User: What surface of the target does this 63-residue minibinder cover? The target is an archaeal phosphotyrosine protein phosphatase I domain-containing protein.

Target: MNFPYKSVLVVCSVNVARSCMAEGFLRDCFSKNNLKIDVKSGGIASNARDGCLISIDAQDVMKEIGIELSDTSESIDLKKEEHRKLIKEADLILTLTEKHKEDILKFEEINNKSVFTIKEFAGENGDIEDPSMKGIEGFRLIRDEIKDCLMKGLQNSLGII

Starting binder: EVSEEEIEQIIQESKQYDKERLKRQIKKLEKFLKKNPGNKYAKIQLFIVKKILKEKEEEEKLQ

Computed backbone of the complex, before any changes:
């Protein structure tokens, strides 16, 4: 078993779509495999803000694959001092893009932590695009890309997906 | 508070949705605001989404 992490933080721009879908998939996967691994998410972009609701489109497309995202979950701005503990407590940080990775690496709380884009985690390169202006079909495509990348990365680490 | 850029983003995103999707969002925002009455972003979002829905309803009457 090559997955040495006990806590995962997923990072995107504003924490209402991509990171929420990734968080939901990981949490569901760990739960179904009886793994006690903590999963959280947050936003790192200049316009990230606490207290935004999850995208309805993200909720809809995740429900299509049997994963319920919370109706009451609120976005988290990782740049705020009060949330830096999420970075400090994480063993693994997964980002949706290279830009997110560059930005999170500037934080002192990173220290020696493992930081990968979701593409890198899957053994690939590139970014996972923002679905927000691409309609529900765009959300489905991005949901599937996130799922496939996470499954691929987890398969090599856990051997049970 | 909520910037002009954030307001414009909410407007542009809301214009992409049909009336039924906007109605669902209004219902979720109203439920959220009952439990979180001080959330200014959600209040502005609710106001904008309602305005966009009304505009789409007026457009339908002209067709």
């Amino acid at each position: 078993m090559n997955f040495p992490y006990k806590s995962v933080l997923v990072v995107c721009s504003v924490n209402v779509a991509r990171s929420c879908m990734a968080e939901g998939f990981l949490r569901d996967c760990f739960s179904k495999n009886n793994l006690k691994i903590d999963v959280k998410s947050g936003g790192i972009a200049s316009n990230a803000r606490d207290g935004c609701l999850i995208s309805i489109d993200a909720q809809d497309v995740m429900k299509e694959i049997g994963i319920e995202l919370s109706d009451t979950s609120e976005s988290i701005d990782l740049k705020k001092e009060e949330h830096r503990k999420l970075i400090k407590e994480a063993d693994l940080i997964l980002t949706l893009t290279e830009k997110h990775k560059e930005d999170i690496l500037k934080f002192e709380e990173i220290n020696n932590k493992s930081v990968f884009t979701i593409k890198e985690f899957a053994g690939e390169n590139g970014d996972i695009e923002d679905p927000s202006m691409k309609g529900i079909e765009g959300f489905r495509l991005i949901r599937d890309e996130i799922k496939d990348c996470l499954m691929k990365g987890l398969q090599n680490s856990l051997g049970i997906i | 508070e909520v910037s002009e850029e954030e307001i414009e983003q909410i407007i542009q995103e809301s214009k992409q949705y049909d009336k039924e999707r906007l109605k669902r969002q209004i219902k979720k925002l109203e439920k959220f605001l009952k439990k979180n009455p001080g959330n200014k972003y959600a209040k502005i979002q609710l106001f904008i989404v309602k305005k966009i829905l009304k505009e789409k309803e007026e457009e339908e009457k002209l067709q």

Reply: It covers the target's loop from Arg49 to Leu53, the helix bearing Ile56, Asp57 and Asp60, and the loops around Asp71 and Met133. All structures and binding effects here are inferred by computation, not observed.

User: The first step is Gln9Tyr/Gln16Tyr/Arg24Phe. In the binder's first helix, Gln9 grazes target Asn47 and Gln16 rests on target Met133; in its second, Arg24 pairs with target Asp60. True or false: predicted binding changes very little.

Reply: False; predicted binding deteriorates sharply. No reliable bound arrangement emerges, so no single change can be blamed. The starting binder remains the parent, meaning the best design so far, on which each step builds.

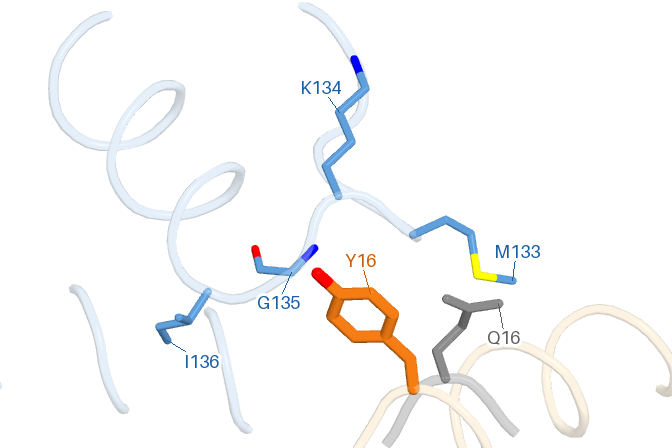
Gln16Tyr near target Met133, Lys134 and Ile136, with the old side chain gray, the new one orange and target residues blue. Each close-up shows one of several predicted models, with close polar atoms joined by dashes; a bond that most other predictions lack is treated as absent in the text.

User: Tell me whether Phe32Tyr/Asn36Phe/Tyr41Val improves predicted affinity. Second-helix Phe32 lies against target Leu53 and Glu74, loop residue Asn36 skims that glutamate, and third-helix Tyr41 covers target Arg49 and Cys52.

Reply: No, predicted affinity drops. Tyr32 adds a hydrogen bond to target Glu74 and Phe36 meets target Thr72, but Val41 misses target Arg49. Losing the large ring at 41 may outweigh the gains.

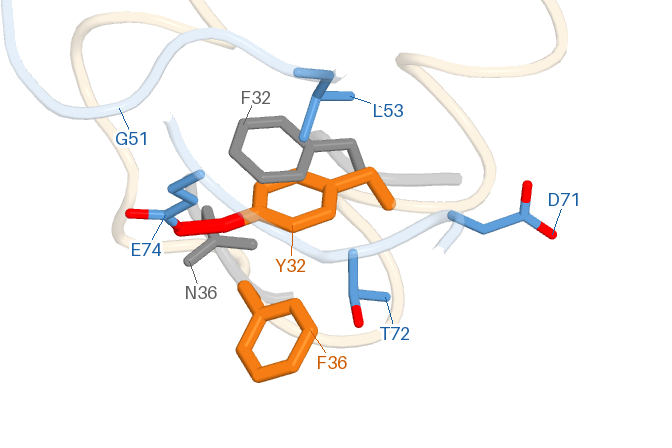
Phe32Tyr and Asn36Phe beside target Leu53, Thr72 and Glu74.

User: Second-helix Arg21 leans on target Ile56 and forms a salt bridge with target Asp57. Is Arg21Phe an upgrade?

Reply: No, a predicted downgrade. Phenylalanine touches both residues but cannot form the salt bridge, suggesting that this acidic patch wants a positive partner.

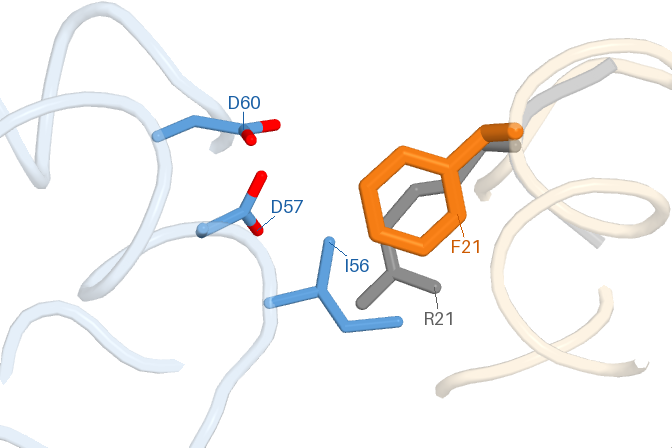
Arg21Phe with target Ile56, Asp57 and Asp60.

User: Glu1, at the binder's tip, hydrogen-bonds to target Arg49 through its own backbone. True or false: Glu1Asp makes little difference to computed binding.

Reply: True, as modelled. The bond persists, presumably because it does not depend on the side chain. The parent keeps Glu1.

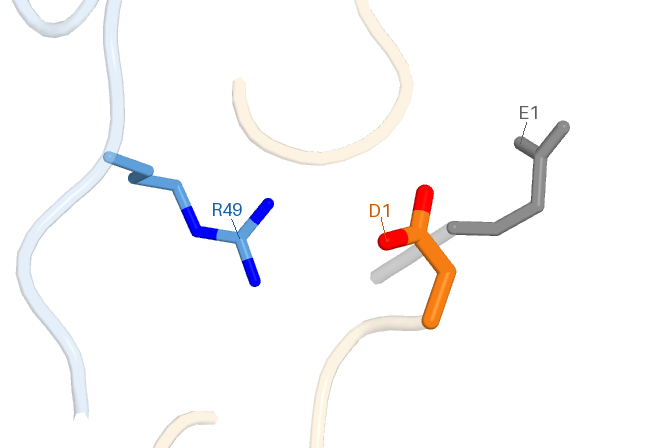
Glu1Asp beside target Arg49.

User: First-helix Glu6 pairs with target Arg49, Arg24 pairs with target Asp60, and Phe32 touches target Leu53 and Glu74. Is Glu6Lys/Arg24Met/Phe32Tyr expected to improve affinity?

Reply: No, computed affinity falls. The binder shifts, with Lys6 against target Cys52, Met24 scarcely reaching target Asp60, and Tyr32 on target Leu53 and Asp71. Losing both original salt bridges is a plausible cause, though the changes are not separated.

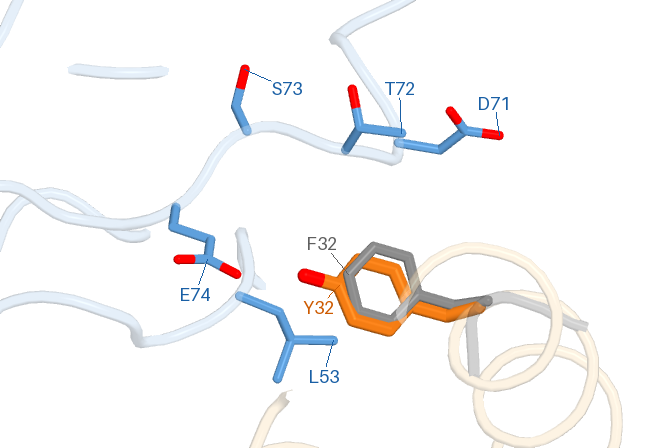
Phe32Tyr near target Leu53, Asp71 and Glu74, with the old binder overlaid on the new pose.

User: Is Glu13Lys/Lys28Gly/Asn39Asp an upgrade? First-helix Glu13 touches target Met133, second-helix Lys28 meets target Ile56 and pairs with target Asp71, and loop residue Asn39 hydrogen-bonds to the backbone of target Gly51.

Reply: No, a large predicted downgrade, with no dependable placement of the binder. Glycine removes a side chain and can loosen a helix, and all three changes alter charge, so any of them could contribute.

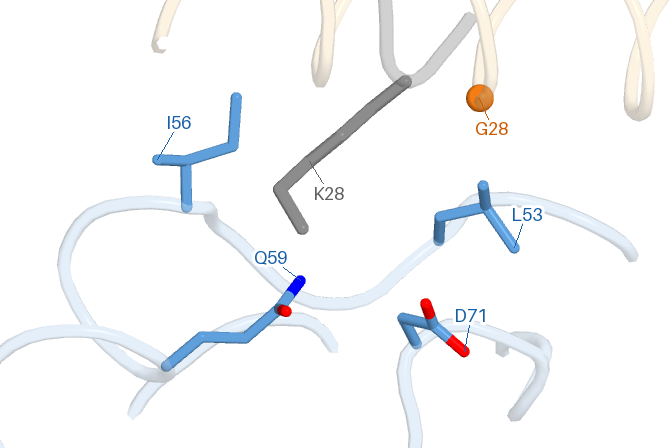
Lys28Gly among target Leu53, Ile56, Gln59 and Asp71.

User: True or false: Arg24Lys, at the salt bridge to target Asp60, leaves modelled binding much like the parent's.

Reply: True, in the prediction. Lysine keeps the bridge, and binder Arg21 joins in. Either positive side chain seems to serve, and Arg24 stays.

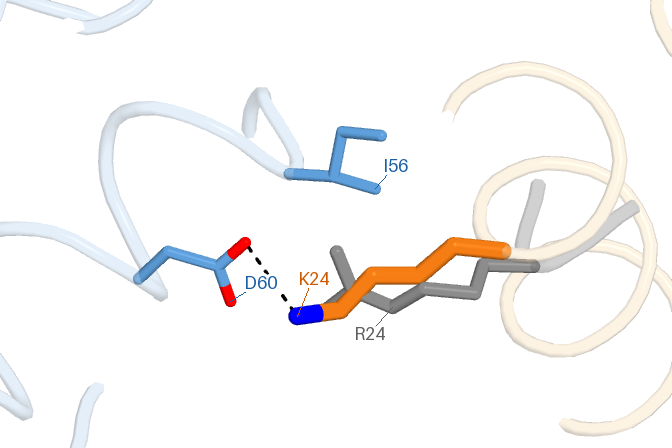
Arg24Lys with target Ile56 and Asp60.

User: Tyr41 lies across target Arg49 and Cys52. Tell me whether Tyr41Gln improves computed affinity.

Reply: No, affinity is expected to drop. Glutamine only brushes target Arg49 and leaves target Cys52. Together with the earlier valine, this suggests that covering both takes a broad ring.

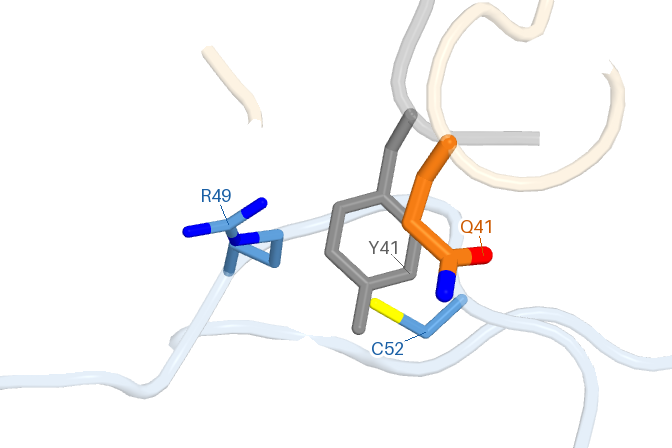
Tyr41Gln beside target Arg49 and Cys52.

User: Asn36 makes only glancing contact with target Glu74. Is Asn36His an upgrade?

Reply: Yes, a predicted upgrade, and His36 enters the parent. It rests against target Glu74 and hydrogen-bonds to it and to the backbone of target Thr72. A ring with polar nitrogens probably suits this edge, offering bonds that phenylalanine cannot.

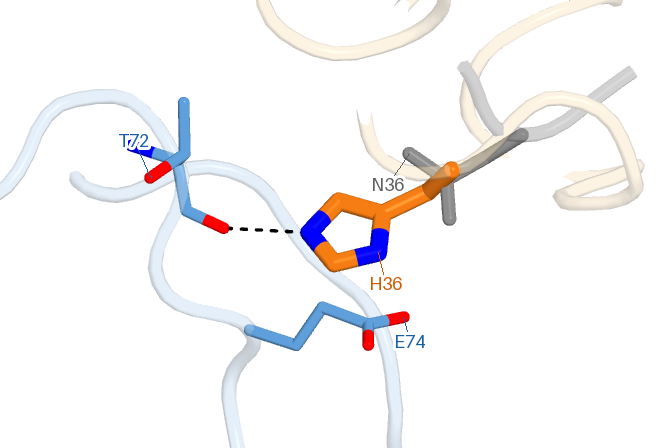
Asn36His with target Thr72 and Glu74.

User: In this parent, Asn39 hydrogen-bonds to target Glu74 and the backbone of target Gly51. True or false: Asn39Tyr hardly alters predicted binding.

Reply: False; modelled binding deteriorates greatly. Tyrosine bonds to the backbone of target Asp50 instead, while binder Lys28 loses its bridge to target Asp71 and binder Leu29 leaves target Leu53. The long side chain may disturb the neighboring fit.

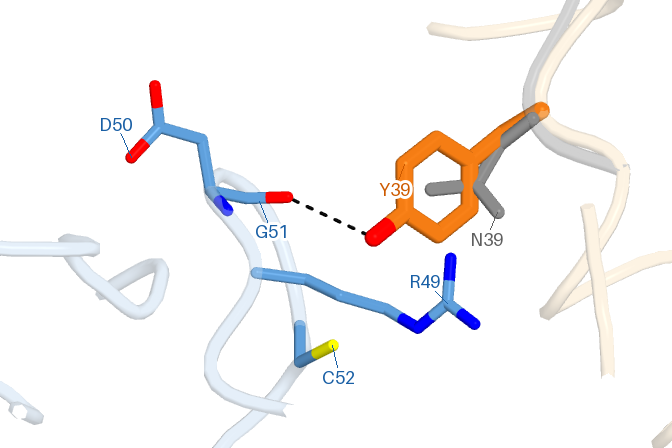
Asn39Tyr near target Arg49 through Cys52, with the old binder overlaid on the new pose.

User: Does Gln12Phe/Arg21Lys/Ala42Asn improve modelled affinity? First-helix Gln12 and third-helix Ala42 have no lasting target contacts, while Arg21 meets target Ile56 and Asp57.

Reply: Yes, predicted affinity improves, and all three changes carry forward. Phe12 settles on target Met133, Lys21 keeps target Ile56 while bridging to both Asp57 and Asp60, and Asn42 bonds to the backbone of target Leu53. Binder Glu6 and Gln9 also gain hydrogen bonds to target Asn47 and Ser132, respectively. Nonpolar packing, charge pairing and hydrogen bonding could each help.

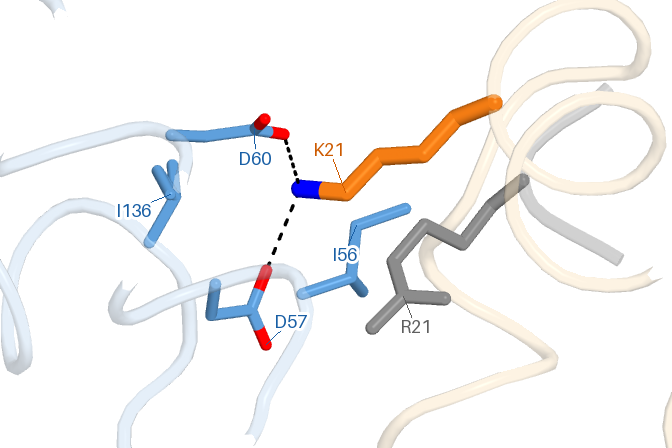
Arg21Lys among target Ile56, Asp57, Asp60 and Ile136.

User: Second-helix Gln25 sits against target Ile56. Is Gln25His an upgrade?

Reply: No, more of a sidegrade, as computed. Histidine touches the same isoleucine, apparently doing the same job, so the parent keeps Gln25.

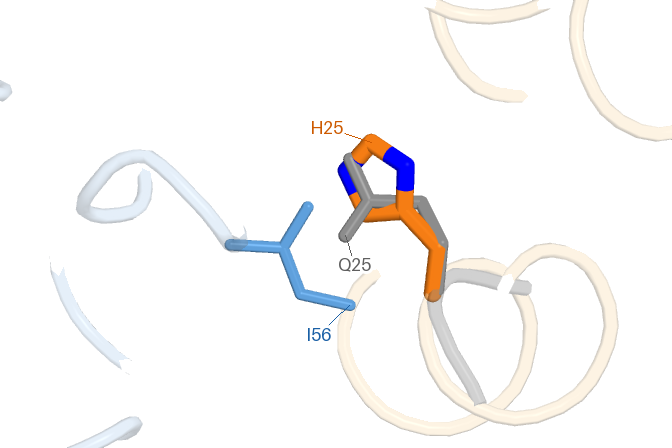
Gln25His beside target Ile56.

User: Phe12 rests on target Met133. True or false: Phe12Ile has little effect on computed binding.

Reply: False; predicted binding weakens. Isoleucine still touches the methionine, but the hydrogen bonds to target Asn47 and Ser132 disappear. An aromatic face often suits methionine and may position the first helix better.

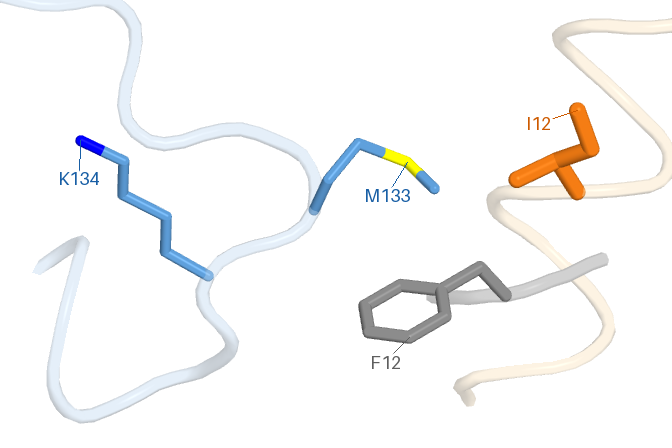
Phe12Ile with target Met133 and Lys134.

User: Glu1 holds target Arg49 through its own backbone. Tell me whether Glu1Ala improves predicted affinity.

Reply: No, computed affinity is steady. Alanine makes the same bond, so the charge looks dispensable here. The parent is unchanged.

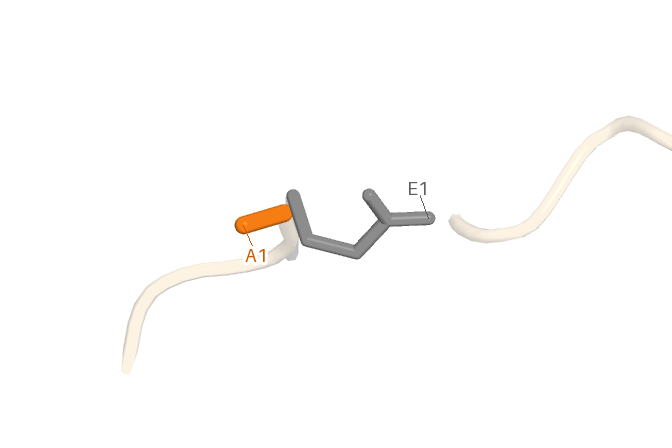
Glu1Ala, with no target residue near enough to draw.

User: Asn39 bonds to the backbone of target Gly51. Is Asn39His an upgrade?

Reply: Yes, a modelled upgrade, and the parent takes it. Histidine lies against target Gly51 and bonds to the backbone of target Asp50, while binder Lys28 trades its salt bridge for a bond to the backbone of target Ile54. The tyrosine variant also reaches target Asp50 and loses that bridge, so neither event explains their opposite outcomes; histidine's smaller ring may simply fit better.

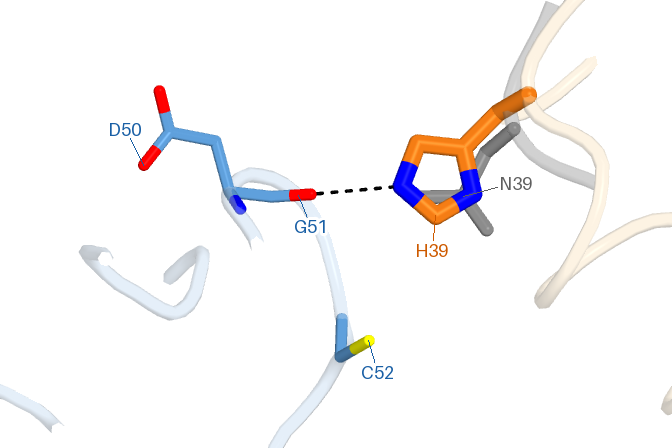
Asn39His beside target Asp50, Gly51 and Cys52.

User: Gln9 hydrogen-bonds to target Ser132 and touches target Met133. True or false: Gln9Lys changes modelled binding very little.

Reply: True, by prediction. Lysine keeps the methionine contact and loses the serine, suggesting that this hydrogen bond matters little alone. Gln9 stays.

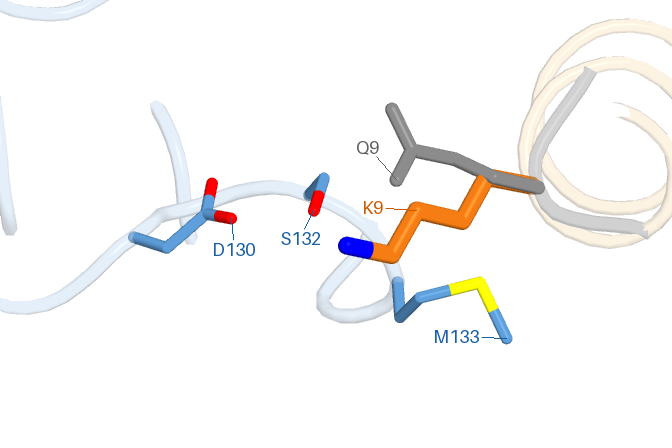
Gln9Lys near target Asp130, Ser132 and Met133.

User: Which design comes out best overall?

Reply: The one carrying Gln12Phe/Arg21Lys/Asn36His/Asn39His/Ala42Asn. It is predicted to bind far better than the starting binder, and its interface is modelled with confidence.

Final binder: EVSEEEIEQIIFESKQYDKEKLKRQIKKLEKFLKKHPGHKYNKIQLFIVKKILKEKEEEEKLQ

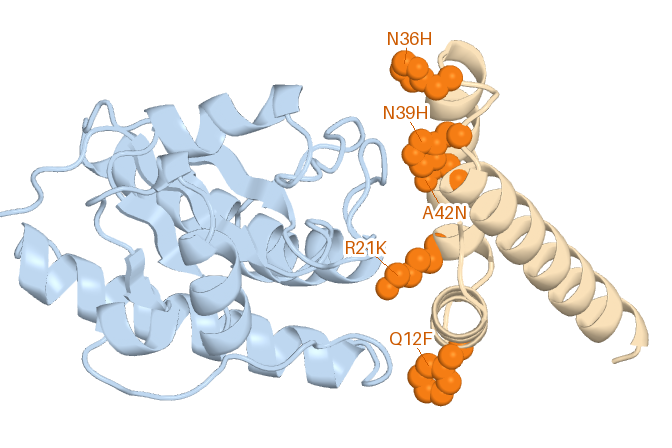
The final complex, with the target pale blue, the binder pale orange and side chains that differ from the start as orange spheres.

User: What does this target want from a binder?

Reply: The predictions favor a second helix that covers target Leu53 and Ile56, using binder Gln25, Lys28, Leu29 and Phe32, with positive side chains at 21 and 24 facing target Asp57 and Asp60. On the flanks they favor aromatic rings: Phe12 on target Met133, and Tyr41 across target Arg49 and Cys52, with binder Glu6 pairing with that arginine.

They also favor compact polar rings at binder positions 36 and 39, although His36 shows no steady contact in the final model, leaving its role there uncertain. Binder Asn42 ends up bonded to the backbone of target Gly51, but its contribution is never isolated. Positions 1, 9 and 25 tolerate the substitutions tried.

The predictions argue against replacing the positive charge at 21 with a nonpolar ring, removing the rings at 12 or 41, or placing tyrosine at 39. Combinations that strip the native charges at 6, 13, 24 or 28 also fare poorly, though the individual costs are unknown.